The target was translation initiation factor IF-3 from Paenibacillus, possibly a single domain of it.

Target sequence: MALMMNDKIKAAEVELLDLEGQNLGYLATKKALQLAREQQADLVCINIMSSPPQCQLIARGKAKQVVQPKSSAPKKEKEIRLTPTIEQHDYDTKLKQCEKLLQSGHPVALVIKLSGKQGPQAKALLEQVIIDLKAYGKAATGIQLSGKQAAVTILPS

Starting minibinder: GEEEEKEFFEFIEQSEFTLLEDKENPSIVIKHKGYVYQIKAKDVSKEGWELAVKLVRIINEHPDKAAEELKKKLTEQEFEYLYQFHYLLTN

Structure prediction before any mutation:
Amino acid sequence: MALMMNDKIKAAEVELLDLEGQNLGYLATKKALQLAREQQADLVCINIMSSPPQCQLIARGKAKQVVQPKSSAPKKEKEIRLTPTIEQHDYDTKLKQCEKLLQSGHPVALVIKLSGKQGPQAKALLEQVIIDLKAYGKAATGIQLSGKQAAVTILPS
Amino acid sequence: GEEEEKEFFEFIEQSEFTLLEDKENPSIVIKHKGYVYQIKAKDVSKEGWELAVKLVRIINEHPDKAAEELKKKLTEQEFEYLYQFHYLLTN
């Protein structure tokens, strides 16, 4: 397990937060470990980059839940393909597909396969799609343009 | 450790990173193997966020040699934090 806690803490002092998140100030690591034992808790570093490290008393078995990034759950991306010369009726159909996917919580990858020198046209089309989808999501990447495709990812709002 | 380092650099190599510089709600978007992760600045410590931004900027400024530049510019302590962060993000 990669968590910095209890006996793995080598710093001489810590900035200690109690079980309720109250800051108890700087304590010797040995004293913080004693407090953890008295309260039947683990001493867990929540910020190892500070000096002294910031640590918190955490209920036993809960350390991973506290240290884990809150927005870490990944979302499956769904791909929608366009052509650079897409007609308005087909464009409207693709927009509705994107809206449905975004409303269902899926990031959408908009991909245009390129033939010849269609890069500027494809970029302009993706810029328009970003505008037209503004009510449903926001571009999370720049428009990525290569010799073979143009692409952008839209996250649900 | 050696396994954590390998997994971290493989993840970096296989991912696209974007810093969304919203003044109120900055975040980092990671695209990895068809999945999208979003790391919001408000959900990590100030020091952790600053390191994550440093990571993303180095990767994007040196797309052909990101691993080499990271090894030059980050300390061992910064790598230990990033290995832990990556483990928690993906597990």
């Amino acid at each position: 397990m990669a968590l910095m806690m209890n006996d793995k803490i080598k710093a001489a002092e810590v900035e200690l937060l109690d079980l309720e998140g109250q800051n108890l100030g700087y304590l010797a690591t040995k004293k913080a470990l004693q407090l953890a034992r008295e309260q039947q808790a683990d001493l867990v570093c929540i910020n190892i980059m500070s000096s002294p490290p910031q640590c918190q008393l955490i209920a036993r078995g809960k350390a991973k839940q506290v240290v884990q990034p809150k927005s870490s759950a990944p979302k499956k991306e769904k791909e929608i393909r366009l052509t650079p010369t897409i007609e308005q009726h087909d464009y409207d159909t693709k927009l509705k597909q994107c809206e449905k996917l975004l409303q269902s919580g899926h990031p959408v990858a908009l991909v245009i396969k390129l033939s010849g020198k269609q890069g500027p046209q494809a970029k302009a089309l993706l810029e328009q799609v970003i505008i037209d989808l503004k009510a449903y999501g926001k571009a999370a990447t720049g428009i990525q343009l290569s010799g073979k495709q143009a692409a952008v990812t839209i996250l649900p709002s | 450790g050696e396994e954590e380092e390998k997994e971290f650099f493989e993840f970096i190599e296989q991912s696209e990173f974007t810093l969304l510089e919203d003044k109120e709600n900055p975040s980092i978007v990671i695209k990895h193997k068809g999945y999208v992760y979003q790391i919001k600045a408000k959900d990590v410590s100030k020091e952790g966020w600053e390191l994550a931004v440093k990571l993303v900027r180095i990767i994007n400024e040196h797309p052909d040699k990101a691993a080499e530049e990271l090894k030059k510019k980050l300390t061992e302590q910064e790598f230990e934090y990033l290995y832990q962060f990556h483990y928690l993000l993906t597990n």

All structures and outcomes here were computed by a prediction model, and no binding was measured.

## Mutant 1

The binder swaps were L to Y at position 20, D to N at 43, E to T at 78 and F to N at 85. L20, E78 and F85 had rested against target A140, M49 and P69, respectively, while D43 grazed K70. Predicted binding was sharply reduced, and no reliable pose emerged. Removing the ring beside P69 may have cost nonpolar contact.

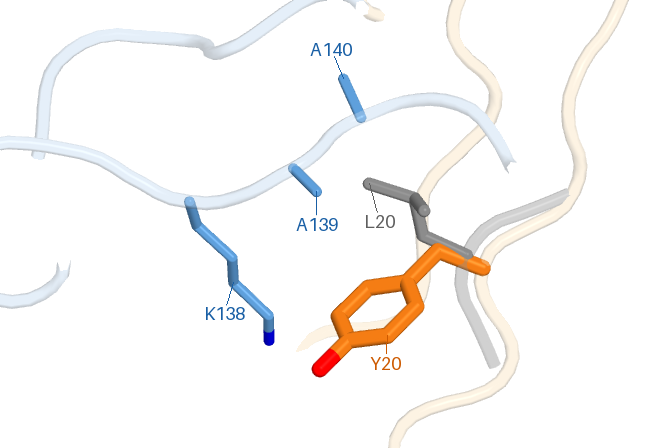
L to Y at 20 on the earlier pose near target K138 and A140, with the old side chain gray, the new orange and target residues blue. Each close-up shows one of several predicted models, with close polar atoms joined by dashes; only those that persist from model to model count as bonds in the text.

## Mutant 2

This mutant changed K to L at position 31, Y to F at 37 and E to K at 47. K31 had formed a salt bridge with target E77 and a hydrogen bond to T153; Y37 had touched target P74, and E47 touched M49. The swaps were predicted to impair binding severely, leaving the placement uncertain. Leucine could make neither of the lysine's polar bonds, a plausible contributor.

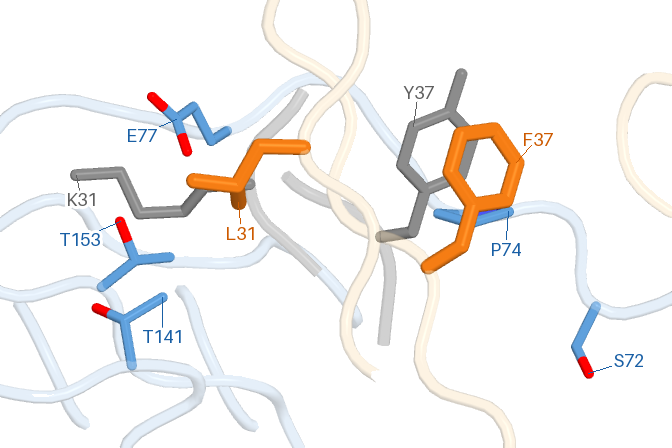
K to L at 31 and Y to F at 37, with target P74, E77 and T153.

## Mutant 3

Here L became I at position 20, Q became R at 38, A became Y at 67 and N became Q at 91. Only L20 had appreciable contact, with target A140. The combination was computed to be highly unfavorable. Without a dependable pose, the cause stayed unclear.

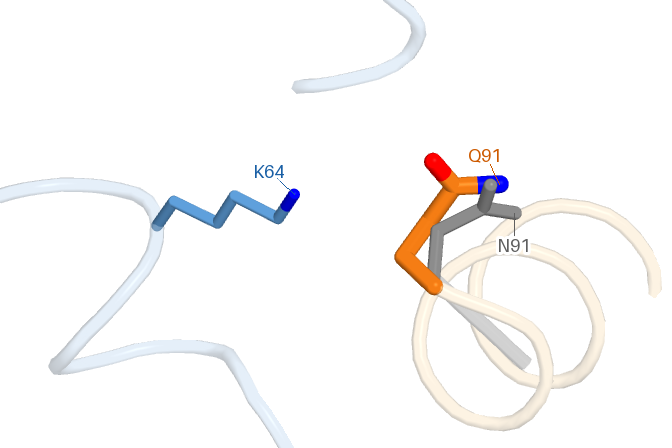
N to Q at 91 on the earlier pose, beside target K64.

## Mutant 4

The swaps were T to S at position 18, which had leaned on target T141, and A to Y at 67, which had no lasting contact. Predicted binding improved, making this the best design so far. S18 only brushed target A140 and T141, and Y67 stayed off the interface, so contacts did not explain the gain.

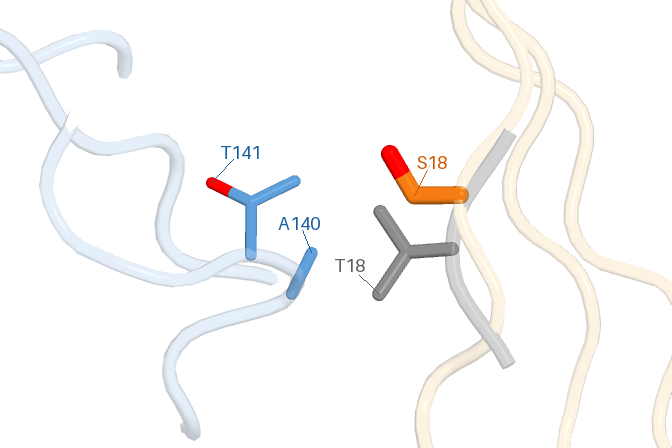
T to S at 18, with target A140 and T141.

## Mutant 5

This mutant combined E to T at position 16, S to T at 18 and Q to N at 84. E16 had no regular partner and S18 only light contact, but Q84 lay against target L3 and V67 and hydrogen-bonded to the M4 backbone. The modelled interaction got much weaker, with no trustworthy pose. The shorter asparagine may have fallen short of that backbone.

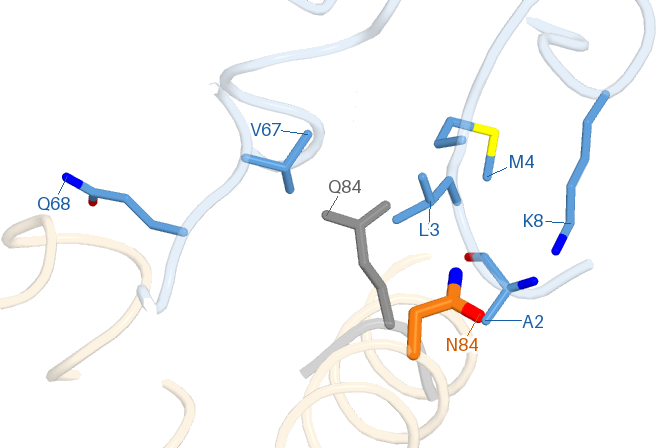
Q to N at 84 on the earlier pose, among target L3, M4 and V67.

## Mutant 6

The swaps were E to Y at position 4, Y to E at 37, L to F at 51 and Q to L at 77. Binder E4 had bonded to target K8 and the A2 backbone, Y37 had covered P74, and Q77 had hydrogen-bonded to the I48 backbone; L51 lacked a partner. Predicted binding fell steeply and the pose was unresolved. Losing a salt bridge while putting charge beside proline probably contributed.

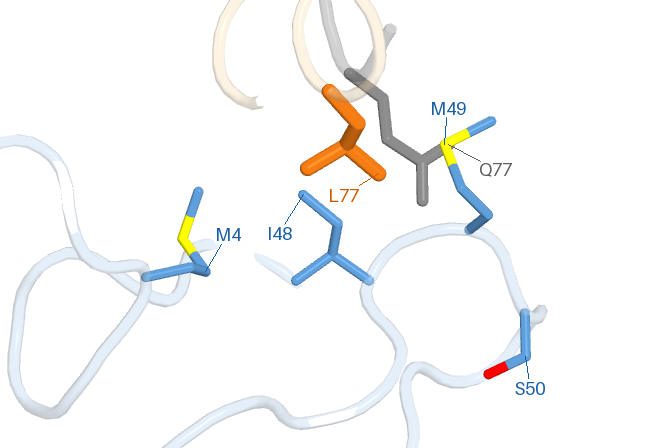
Q to L at 77 on the earlier pose, near target I48 and M49.

## Mutant 7

Next came E to Q at position 4, Y to K at 35, V to F at 44 and L to I at 89. E4 had paired with target K8, Y35 had lain along P74 and K76, V44 had met P69, and L89 had skimmed S71. These swaps were predicted to weaken binding. Q4 and F44 lost contact, and K35 kept only target P74. A lysine may have suited this lysine-rich loop poorly.

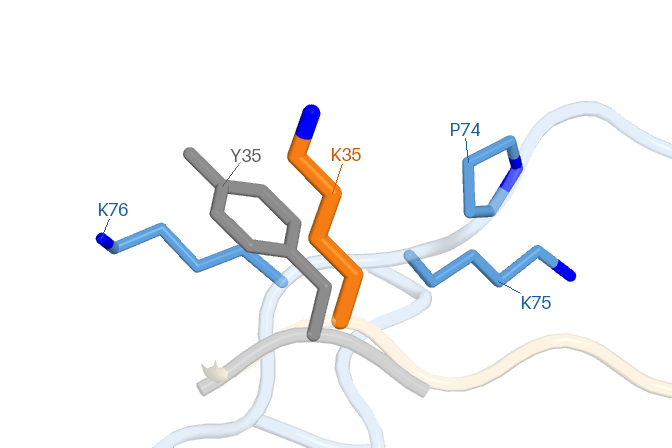
Y to K at 35, beside target P74, K75 and K76.

## Mutant 8

This mutant carried V to A at position 29, Q to Y at 38, E to K at 47 and L to N at 51. V29 had touched target A140 and E47 touched M49; the others contributed little. The result was computed to be very unfavorable, with no credible pose. K47 had also appeared in mutant 2, but was never tested alone.

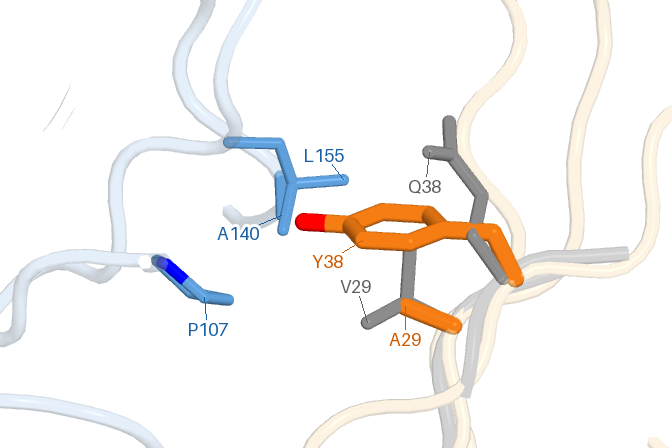
Q to Y at 38 and V to A at 29 on the earlier pose, with target P107, A140 and L155.

## Mutant 9

The swaps were S to T at position 18, V to W at 29, Y to W at 35 and V to W at 36. S18 and V29 had sat by target A140, and Y35 by P74 and K76. V36 had touched target E77 and P107, pairing backbones with K75.

The modelled interaction got stronger, and this became the best design so far. W29 reached target P107, L155 and P156, while W35 spanned P74 to K76. W36 kept the backbone pairing, added T153 and L155, and hydrogen-bonded to target E77. T18 met target A140 and L155. Broader nonpolar coverage probably outweighed the polar bonds lost from binder D22, K31 and G34.

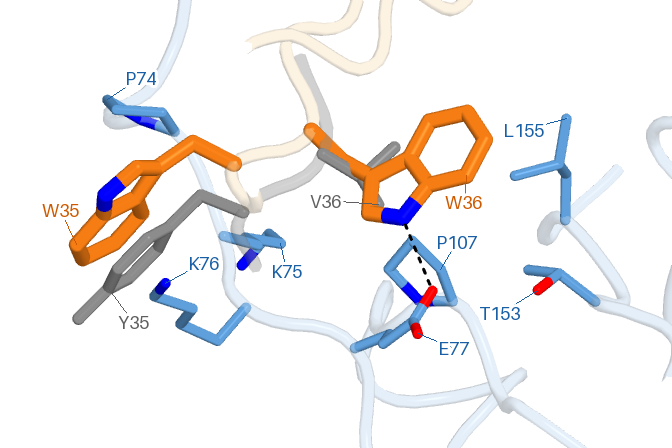
V to W at 36 and Y to W at 35, with target P74 to E77, P107 and L155.

## Mutant 10

Here L became M at position 20, Y became L at 37 and Q became M at 84. L20 had contacted target K138, Y37 P74, and Q84 L3 and the M4 backbone. Predicted binding was reduced. The binder shifted, M84 settled near target M4, I9, K10 and P53, and binder F85 left P69. Methionine's inability to replace the glutamine's hydrogen bond may have allowed the slide.

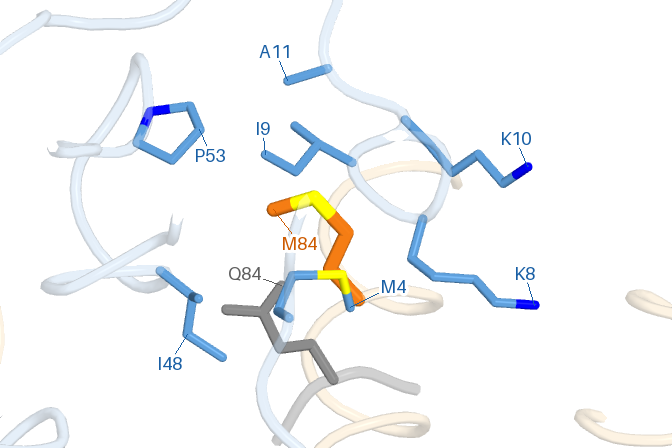
Q to M at 84, with target M4, I9, K10 and P53.

## Mutant 11

The swaps were E to V at position 4, L to F at 20 and L to A at 51, where the old residues had met target K8, K138 and, faintly, M49. They were predicted to impair binding. F20 added target L155 and S157, but V4 and A51 touched nothing consistently, and the binder moved, shedding contacts with target I48 and M49. Those losses apparently outweighed the extra packing.

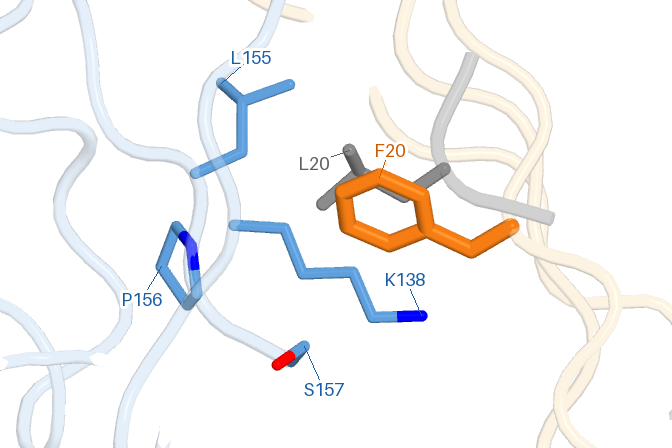
L to F at 20, with target K138, L155 and S157.

## Mutant 12

This mutant changed Y to K at position 37, Y to R at 87 and N to L at 91. Y37 had touched target P74, Y87 had rested on M1 and K64, and N91 had grazed K64. The modelled interaction got weaker. In a shifted pose, K37 retained target P74, R87 scarcely reached L3 and L91 lost contact. Added positive charge near target lysines may have hurt.

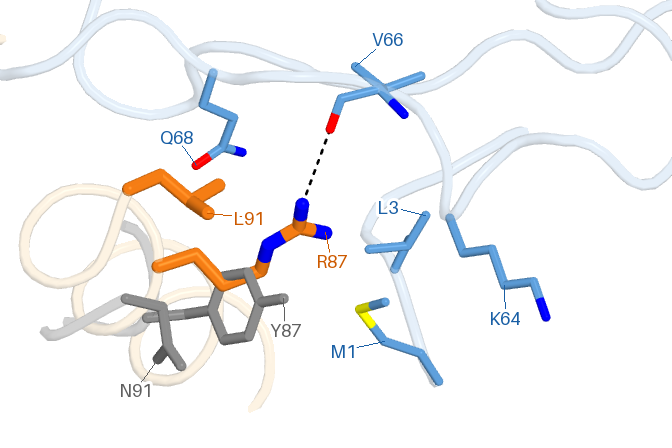
Y to R at 87 and N to L at 91, with target M1, L3 and K64.

## Mutant 13

The swaps were E to M at position 4, W to E at 36, Q to M at 84 and Y to W at 87. The old residues had engaged, in order, target K8, the patch around E77 and P107, L3 and M4, and M1 and K64. Predicted binding dropped drastically, and no pose was convincing. E36 would have stripped nonpolar cover and faced the like-charged target E77.

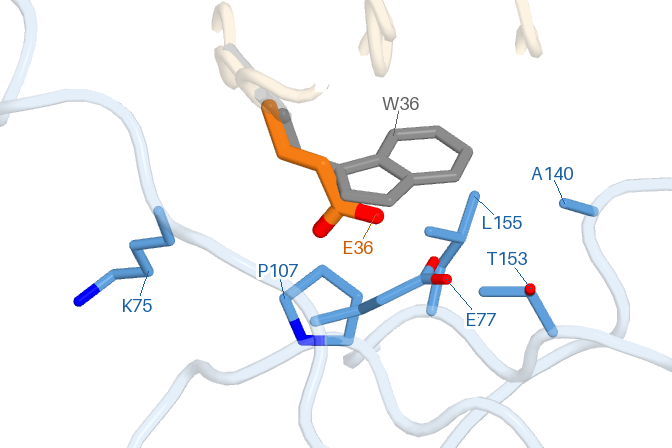
W to E at 36 on the earlier pose, with target E77, P107 and L155.

## Mutant 14

Here K became D at position 23, G became Q at 48 and Q became E at 77. Only Q77 had a steady contact, a hydrogen bond to the target I48 backbone. The set was computed to be favorable and became the best design so far. D23 hydrogen-bonded to target S157, and binder L88 gained a backbone bond to Q68. Binder E77 merely brushed target M49, and Q48 stayed clear. Added negative charge may have suited the lysine-rich target surface.

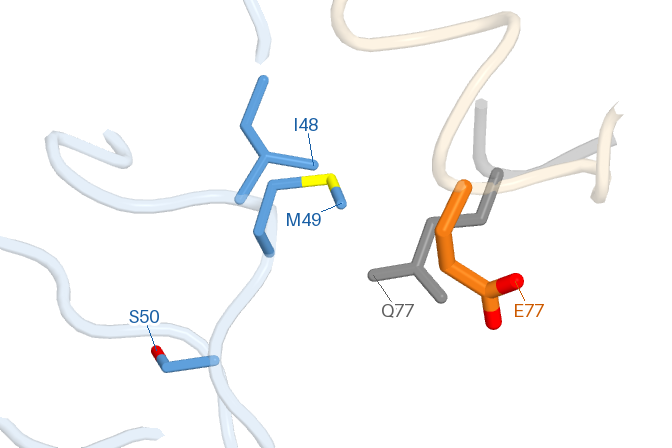
Q to E at 77, near target I48, M49 and S50.

## Mutant 15

The swaps were E to R at position 77, lightly touching target M49, and L to M at 88, nestled among target L3, K64 and V67 to P69. They were predicted to weaken binding. R77 hydrogen-bonded to the target I48 and S50 backbones, but M88 lost L3 and K64, and binder E4 lost its salt bridge. Branched leucine may have filled that site better.

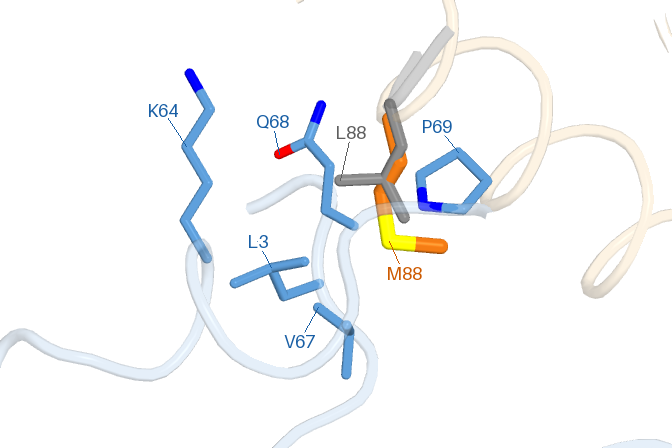
L to M at 88, with target L3, K64, V67 and P69.

## Mutant 16

This mutant changed W to L at position 29 and W to Y at 35. W29 had covered target P107, L155 and P156, and W35 had covered P74 to K76. Predicted binding was greatly reduced, with no settled pose. Y35 had been tolerated earlier, which cast suspicion on L29, though neither swap was isolated.

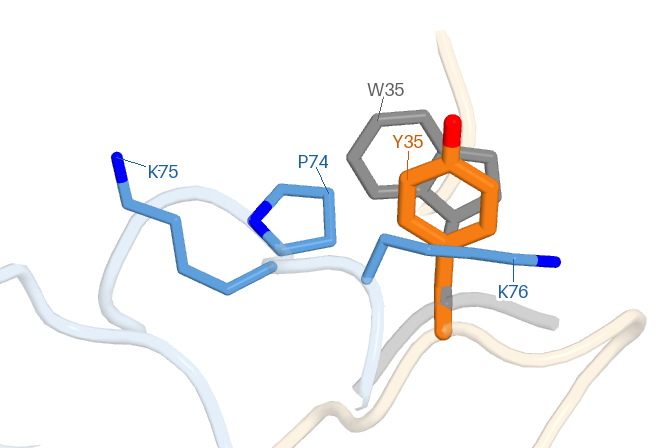
W to Y at 35, beside target P74, K75 and K76.

## Mutant 17

The swaps were E to K at position 78, Y to L at 83, L to M at 88 and L to S at 89. Y83 had touched target A2 and L88 had filled its site by L3 and V67; the others made glancing contacts. The modelled interaction got far weaker. The binder shifted, L83 only skimmed target M1, and M88 left the site for a backbone bond to S71. Lost packing along this helix was the likely cause.

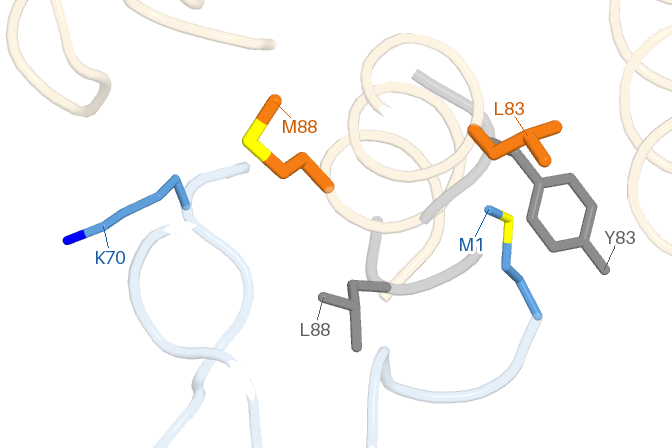
L to M at 88 and Y to L at 83, with the old binder laid onto the new pose near target M1 and K70.

## Mutant 18

Here F became Y at position 85, Y became H at 87 and L became D at 89. F85 had lain on target P69, Y87 on A2, and L89 loosely by Q68 and S71. The swaps were predicted to impair binding heavily. Y85 kept target P69, H87 moved to M1 and D89 lost contact. Binder L88 let go of target L3 and V67, suggesting that more polar neighbors unsettled it.

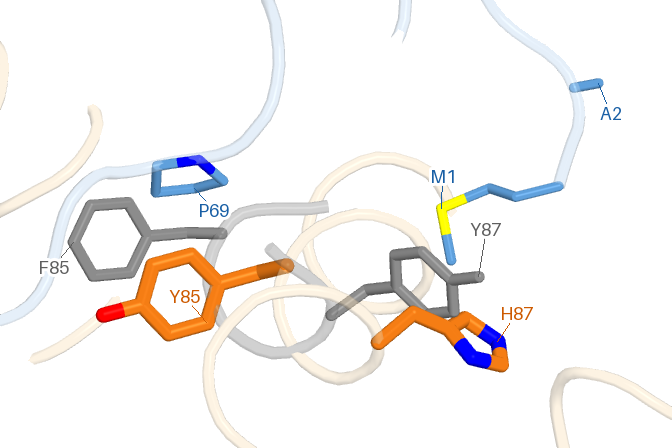
F to Y at 85 and Y to H at 87, with target M1, A2 and P69.

## The resulting design

Mutant 14 was the best overall, with a confidently modelled interface and predicted binding far better than the starting design's. It carried D23, W29, W35, W36, Q48, Y67 and E77, with T18 restored.

Final sequence: GEEEEKEFFEFIEQSEFTLLEDDENPSIWIKHKGWWYQIKAKDVSKEQWELAVKLVRIINEHPDKAYEELKKKLTEEEFEYLYQFHYLLTN

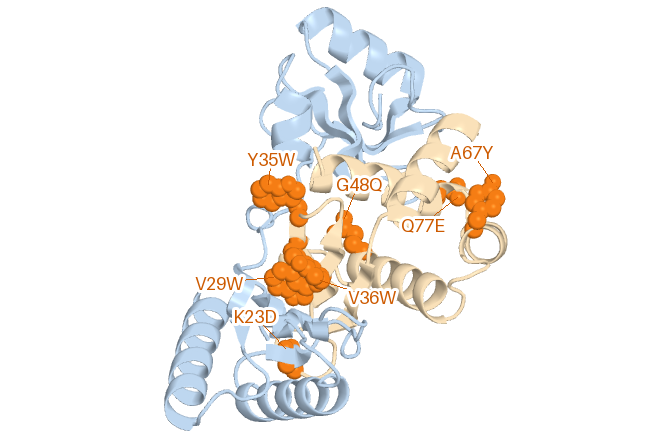
The final complex, with the target pale blue, the binder pale orange and side chains that differ from the start as orange spheres.

## What the predictions favored

On the binder's strands, the predictions favored tryptophans at 29, 35 and 36, covering target P107, L155 and the P74 to K76 loop, with backbone pairing to K75. On its last helix, they favored leucine at 88 among target L3, K64 and V67, glutamine at 84 bonding to the M4 backbone, and aromatics at 83, 85 and 87 against A2 and P69. Polar support came from binder E4, D23 and K31, paired with target K8, S157 and E77.

The changes to avoid appeared to be removing the acid at binder position 4, shrinking the tryptophans, replacing Q84 or L88, and adding positive charge near the target's lysines. Because swaps always came in groups, these preferences for individual positions remained inferences.